Our target was a DsrE/DsrF-like family protein from Sulfobacillus thermosulfidooxidans. Its site combined a helical face with neighbouring strands, and the binder was a 69-residue minibinder.

Target sequence: MRSALIVLSRFTSEPYSVRGILHMAREMAKHGVNVEVLALSTGIEVFRKNGEYADLFGPLLRELQGLGIRLAACTNAMKTAELTKDDMFPADLYVIGGQEVIARSRYGYQILTF

Starting binder: NDEIEKVMKEMEELFGKIVSNAEDSADLYDNFIEEIKKEAEKPDSNSSKIVRFLRFIARLLKIFLKFIS

Predicted starting complex, target first:
């Protein structure tokens, strides 16, 4: 089983780059890849419910979850951004981001950082 | 623009390989074409920004191809 951890490590003013990454994740999952998307650092903004581009990302994030893609949010990134779970699109996992990267790497996940 | 044409040719070659390995991947190409159009429509768009975005999309296609081949 092929497995990938997609790490969103930076939020940019380029929302279509983020959409591109999420579209790739969707296609990977449709082709039997076990996918997790982890938002950490300023990338946590991708998961913000009422963020600048929430209307652009929310429907796609929901679709990804429907395909079995796990959405993981870094709790330290949330704390730094002063975000609670109520501010977030409901992620499947709330983790310390660095620990999650190490854990997935130990399970043979390919780590893809953006 | 000469650089844009160069990157577009690379993307078409990558997509050809993807279709050869996974015929049901046509939606990914269409989605990427839409993202490219949206990027190009931005008021502050210029050829340098478009080239950078196209190279980013080509990187995504390479990653995807690695997983399906």
């Amino acid at each position: 089983m092929r497995s990938a951890l997609i790490v969103l490590s930076r939020f940019t003013s380029e929302p279509y780059s983020v959409r591109g990454i999420l579209h790739m994740a969707r296609e990977m999952a449709k082709h039997g890849v076990n996918v997790e998307v982890l938002a950490l650092s300023t990338g946590i903004e991708v998961f913000r419910k009422n963020g600048e581009y929430a209307d652009l990302f929310g429907p796609l994030l929901r679709e990804l979850q429907g395909l079995g893609i796990r959405l993981a949010a870094c709790t330290n990134a949330m704390k730094t951004a002063e975000l609670t779970k109520d501010d977030m699109f409901p992620a499947d996992l709330y983790v310390i981001g660095g620990q999650e990267v190490i854990a997935r790497s130990r399970y043979g996940y390919q780590i893809l950082t953006f | 623009n000469d650089e844009i044409e160069k990157v577009m040719k690379e993307m078409e070659e990558l997509f050809g390989k993807i279709v050869s390995n996974a015929e049901d991947s046509a939606d990914l190409y269409d989605n990427f074409i839409e993202e490219i159009k949206k990027e190009a429509e931005k008021p502050d768009s210029n050829s340098s920004k478009i080239v950078r975005f196209l190279r980013f999309i080509a990187r995504l296609l390479k990653i995807f191809l690695k997983f399906i081949s």

Binder helix 2 ran along the target's Y16, R19, H23 and E27, while helix 3 covered a greasier patch around the target's I21, M24, M28, L112 and F114. All structures and outcomes here were computed, not measured. Each mutant was made from the best design so far, the parent, and compared with it.

## Mutant 1

In simulations, E35D/K42S/S48K/F56L was predicted to bind far less favorably than the parent, with no reliable pose. In helix 2, E35 had formed a salt bridge with target R19 and a hydrogen bond to H23; in helix 3, F56 had rested on target S17, I21 and F114. Binder K42 and S48 had made little contact. No single mutation could be blamed.

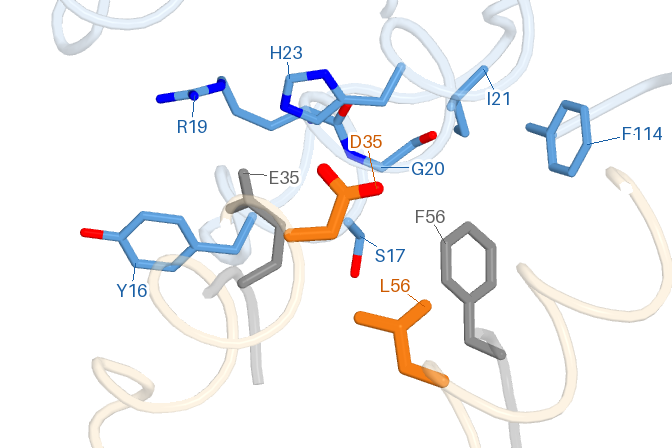
E35D and F56L overlaid on the parent's pose near target R19, H23, I21 and F114, with old side chains gray, new ones orange and target residues blue. Here and below, any dashes link polar atoms that lie close in one sampled model; some don't hold up in repeat predictions, and the text doesn't count them.

## Mutant 2

The binder bearing E39D/F56A was predicted to stick far worse, and could not be placed with confidence. Aspartate retained the negative charge that E39, in helix 2, had held near target E14. Alanine removed the ring covering target I21 and F114, a plausible but unisolated cause.

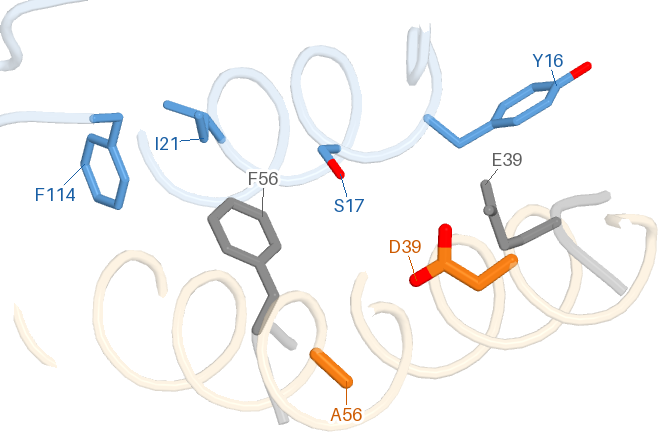
F56A and E39D overlaid on the parent's pose near target Y16, S17, I21 and F114.

## Mutant 3

There was reason to expect that E39N made binding much weaker. A neutral amide should have eased repulsion from target E14, yet no dependable pose emerged. The contacts did not explain this.

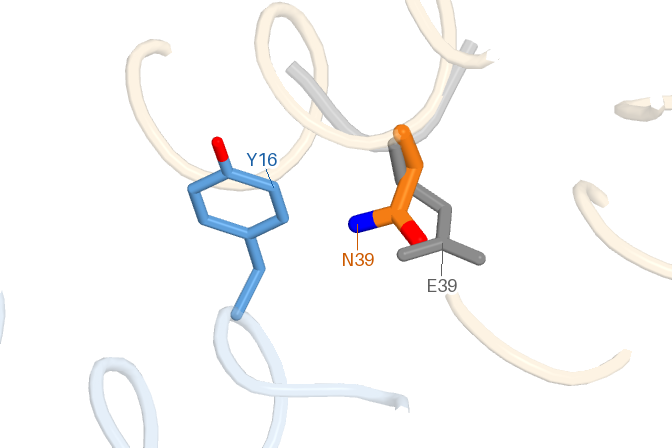
E39N overlaid on the parent's pose beside target Y16.

## Mutant 4

The D24K variant was computed to bind less favorably. In the loop before helix 2, D24 had hydrogen-bonded to target H31, whereas lysine merely leaned against it. Losing that polar link probably accounted for the drop.

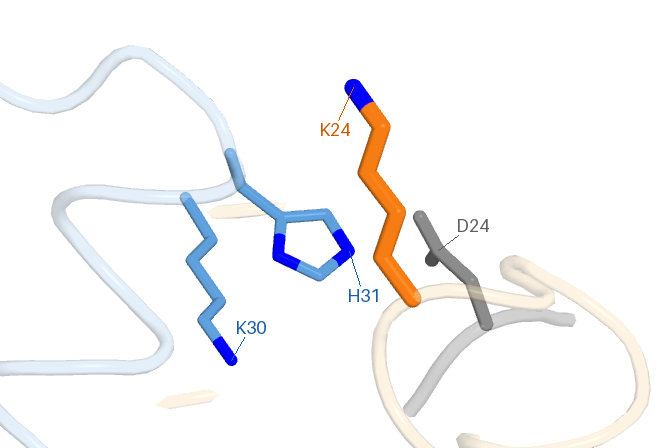
D24K beside target K30 and H31.

## Mutant 5

With F67M/I68Y, the binder was predicted to hold on far worse and had no settled pose. At the end of helix 3, F67 had nestled among target R2, A4, M28, V33, Q110 and L112, while I68 touched H31. Methionine gave up a ring and tyrosine added one; their effects could not be separated.

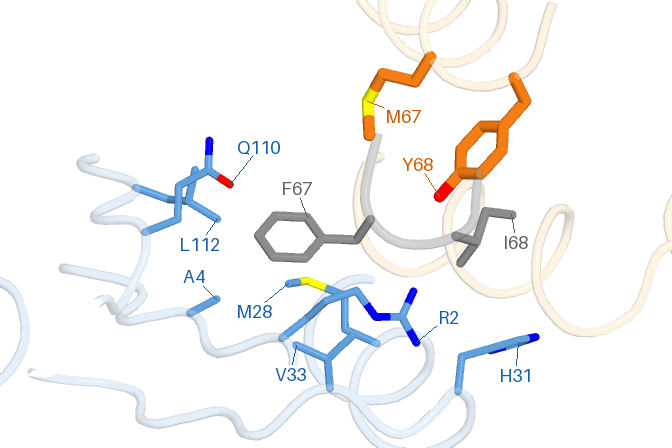
F67M and I68Y overlaid on the parent's pose near target R2, M28, H31 and V33.

## Mutant 6

R59I was expected to weaken binding greatly. From helix 3, R59 had hydrogen-bonded to the backbone of target T113 and lain against F114. Isoleucine's short, nonpolar side chain could not supply that bond, which may be why the pose became uncertain.

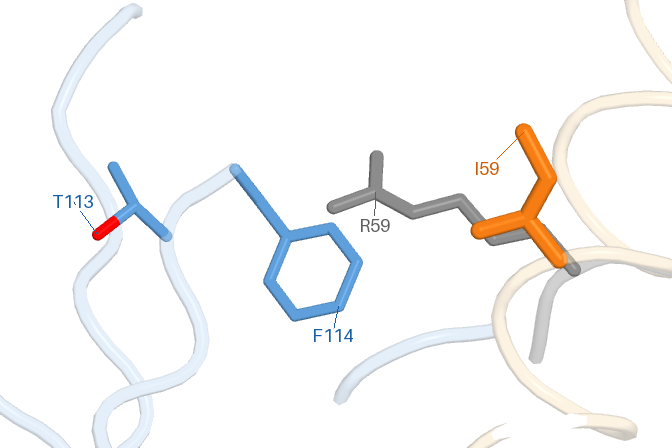
R59I overlaid on the parent's pose near target T113 and F114.

## Mutant 7

Simulations predicted that I63M/F67Q would bind far less favorably, and gave no convincing pose. I63, in helix 3, had fitted against target M24, L112 and F114. Methionine was more flexible, and glutamine brought a polar amide to F67's largely greasy pocket; either might have hurt.

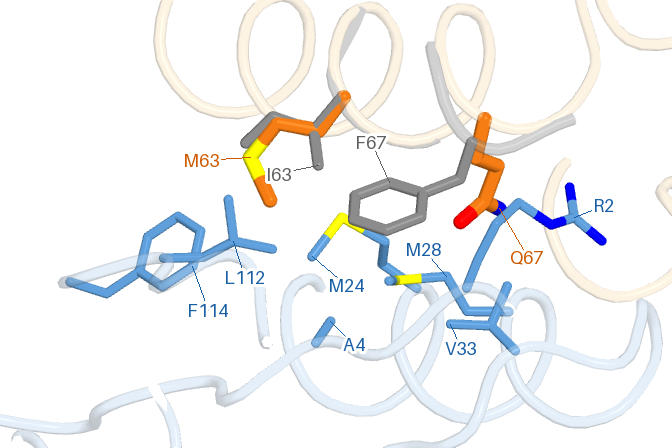
F67Q and I63M overlaid on the parent's pose near target M24, M28, L112 and F114.

## Mutant 8

The binder bearing E39L/F53M/L60F/F64W was predicted to stick far worse, with its position unresolved. Along helix 3, F53 had touched target Y16 and S17, L60 had sat against G20, I21, M24 and F114, and F64 against E27, M28 and H31. Enlarging the last two may have crowded the interface, though neither was tested alone.

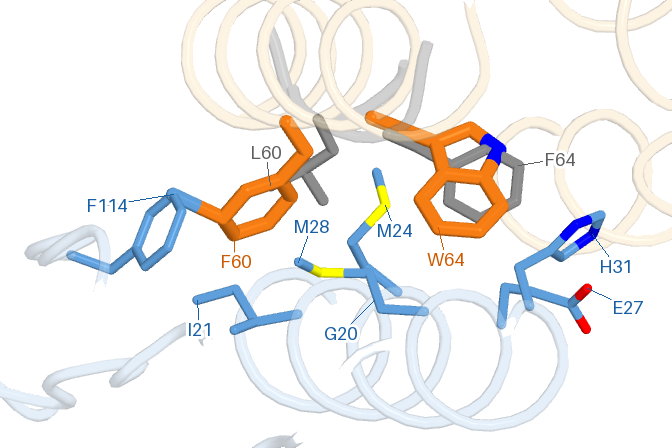
L60F and F64W near target G20, M24, M28 and H31.

## Mutant 9

There was reason to expect much weaker binding from N31Q. N31, in helix 2, had rested on target H23. Glutamine kept the amide and added one methylene, yet no trustworthy pose remained, suggesting sensitivity to side-chain shape.

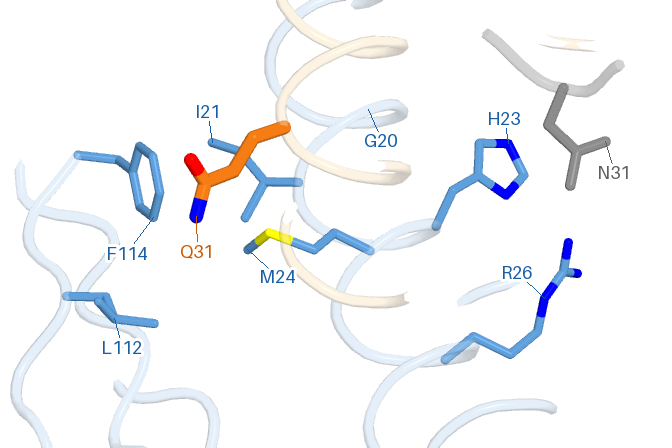
N31Q overlaid on the parent's pose near target H23 and R26.

## Mutant 10

In simulations, N21V/A26Q/E34Q/F67M was predicted to bind more favorably, and it became the parent. Binder positions 21, 26 and 34, in helices 1 and 2, made no persistent target contact before or after. M67 still touched target R2, M28, V33 and Q110, but lost A4, L112 and the backbone hydrogen bond to R2. These contacts did not explain the gain, though they showed that methionine could be accommodated.

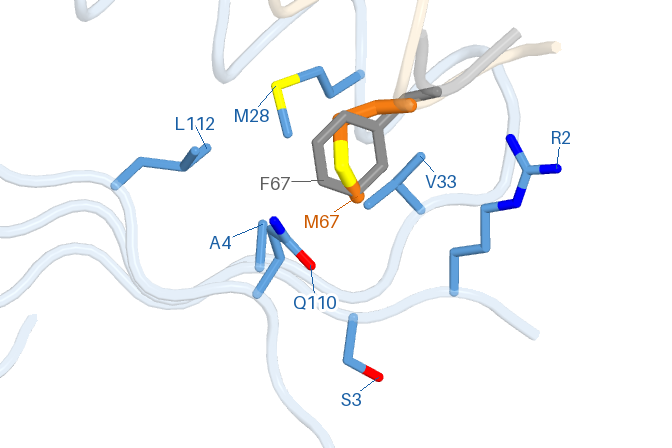
F67M among target R2, A4, M28, V33, Q110 and L112.

## Mutant 11

With L60D/F64P, the binder was predicted to adhere far worse and lacked a credible pose. Both original residues had covered target M24. Aspartate put a charge into that hydrophobic patch, and proline removed a ring while likely disrupting helix 3.

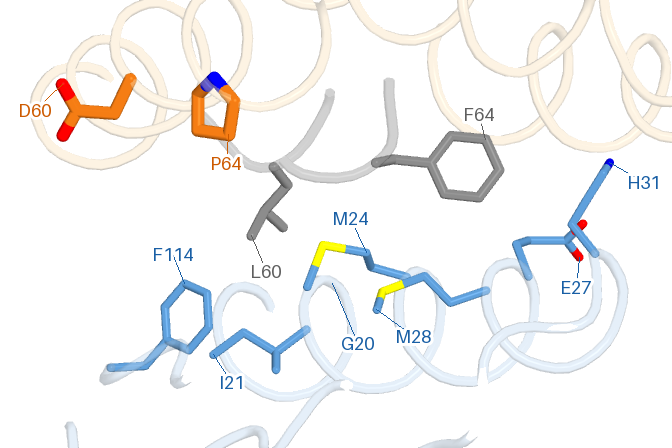
L60D and F64P overlaid on the parent's pose near target I21, M24, M28 and F114.

## Mutant 12

D24K/E35D/K42F/M67F was expected to weaken binding greatly, and the pose was indeterminate. It removed the aspartate bonded to target H31, shortened the acid paired with R19, replaced a loop lysine touching Y16 and restored the ring near M28. D24K, already unfavorable alone, was one suspect.

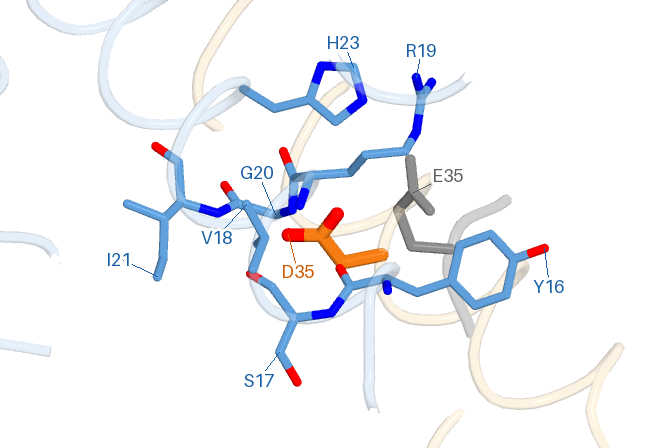
E35D overlaid on the parent's pose near target Y16, R19 and H23.

## Mutant 13

The E39H/F53M variant was computed to bind more favorably and was carried forward. Where E39 had faced a like charge, H39 hydrogen-bonded to target E14 and packed against Y16. M53 kept phenylalanine's contacts with target Y16 and S17. Given mutant 3, histidine's particular fit seemed a likelier explanation than charge removal alone, although M53 may have contributed.

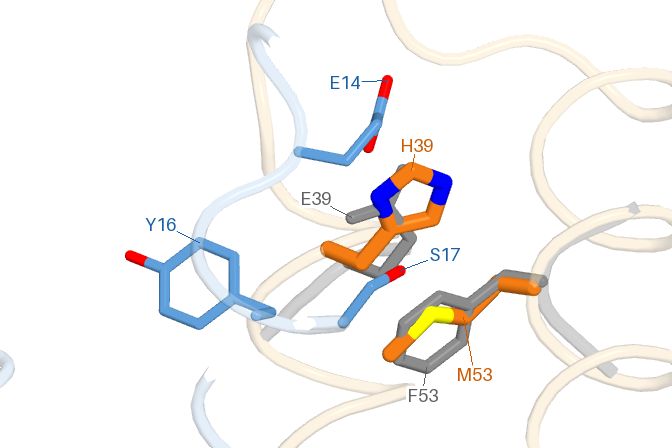
F53M and E39H near target E14, Y16 and S17.

## Mutant 14

The binder bearing E35D alone was predicted to stick better, and became the next parent. Aspartate gave up packing on target H23 but kept the hydrogen bond to it, the R19 salt bridge and contact with Y16. Binder H39 also gained packing against target E14, so the shorter acid perhaps let helix 2 settle more snugly. The same mutation had appeared in mutants 1 and 12, where its companions or the earlier parent may have masked any benefit.

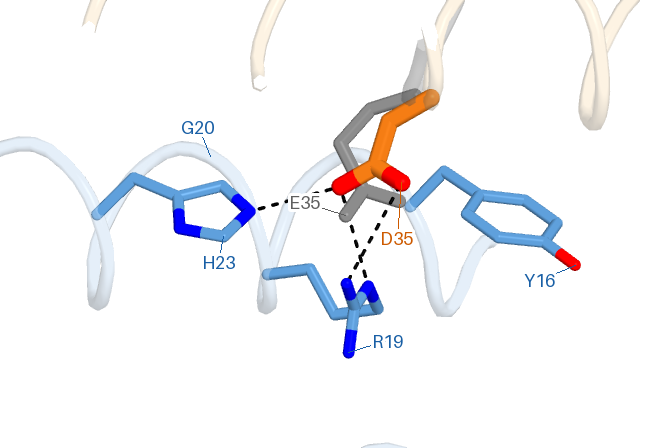
E35D near target Y16, R19 and H23.

## Mutant 15

There was reason to expect that D35Y made binding much weaker. Tyrosine touched only target Y16, forfeiting the R19 salt bridge and H23 hydrogen bond. Binder H39 lost contact with target Y16, and binder M53 with both Y16 and S17, as though the bulky ring had pried this end apart.

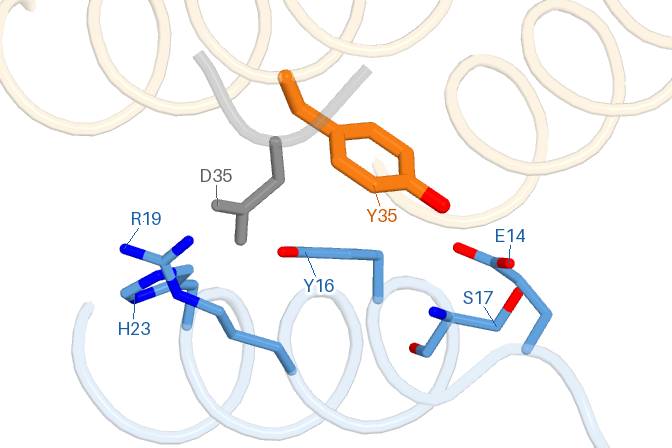
D35Y near target Y16, S17, R19 and H23.

## Mutant 16

In simulations, D24K on this parent was predicted to bind far less favorably. Earlier it had cost the hydrogen bond to target H31; this time no pose could be trusted. Both results pointed to a preference for aspartate in this loop.

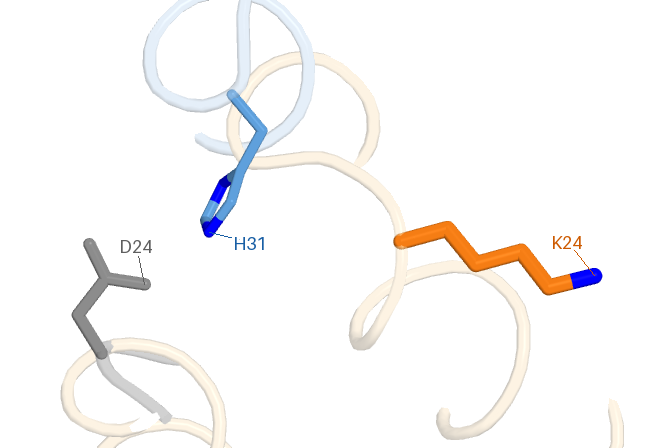
D24K overlaid on the parent's pose beside target H31.

## Mutant 17

With V7L/N31L, the binder was predicted to hold on far worse. Position 7, in helix 1, stayed out of regular contact, and L31 still lay on target H23. However, binder D35 lost its H23 hydrogen bond and its packing on R19, while binder H39 slipped off target Y16.

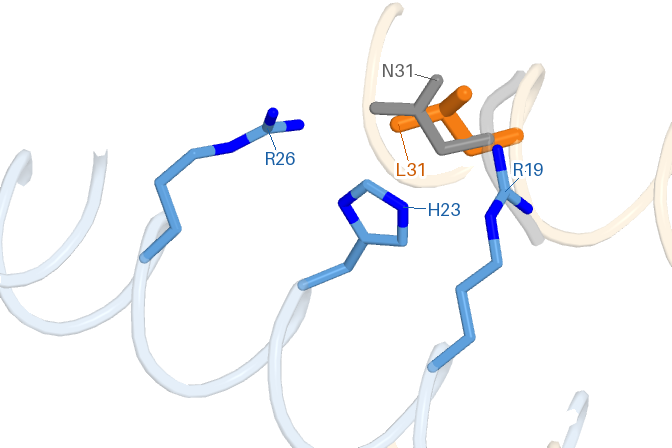
N31L near target R19, H23 and R26.

## Mutant 18

F56L alone was expected to weaken binding greatly, leaving no well-defined pose. Leucine was still hydrophobic, but presumably could not cover target S17, I21 and F114 as the broad ring had. That agreed with mutants 1 and 2, which also shrank this side chain.

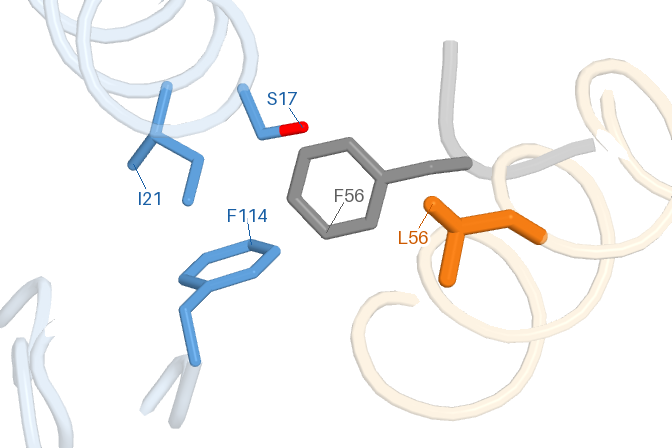
F56L near target S17, I21 and F114.

## Mutant 19

The N31L variant was computed to bind less favorably. Leucine kept contact with target H23, but binder D35 and H39 lost the same contacts as in mutant 17. N31L therefore sufficed to disturb its neighbours; the contacts did not explain the larger drop when V7L accompanied it.

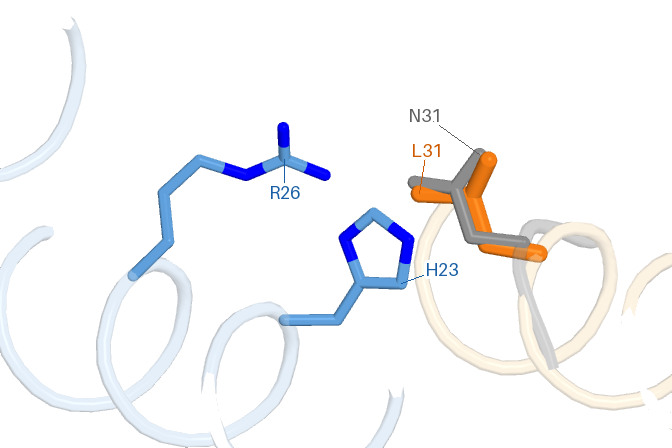
N31L near target H23 and R26.

## The resulting design

The best design was mutant 14, carrying N21V/A26Q/E34Q/E35D/E39H/F53M/F67M relative to the start. It was predicted to bind far better than the starting binder, with a confidently modelled interface.

Final binder: NDEIEKVMKEMEELFGKIVSVAEDSQDLYDNFIQDIKKHAEKPDSNSSKIVRMLRFIARLLKIFLKMIS

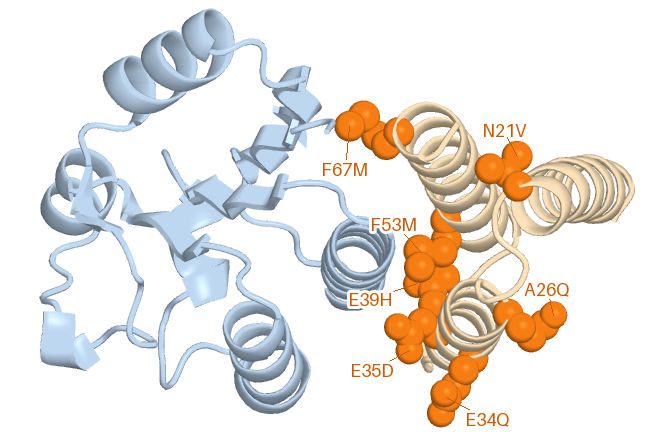
The final complex, with the target pale blue, the binder pale orange and side chains that differ from the start as orange spheres.

## What this target wanted

The predictions favored a hydrophobic face on binder helix 3, with F56, L60, I63 and F64 covering the target's I21, M24, M28 and F114. The case for an aromatic ring at 56 was strongest, since the other three changed only in combinations. Methionine was accommodated at 53 and 67, and R59 provided a long hydrogen-bond donor to the target's T113 backbone.

Along helix 2 and the preceding loop, the predictions favored precisely sized polar groups: aspartate at 24 for target H31, asparagine at 31 against H23, aspartate at 35 for R19 and H23, and histidine at 39, tested alongside M53, for E14 and Y16. Binder K42 added a salt bridge to target E14 in the final model.

They argued against lysine at 24, glutamine or leucine at 31, tyrosine at 35, asparagine at 39, a smaller residue at 56 and isoleucine at 59. Extra bulk, charge or proline at 60 and 64 also looked best avoided, though that evidence came only from combined mutations.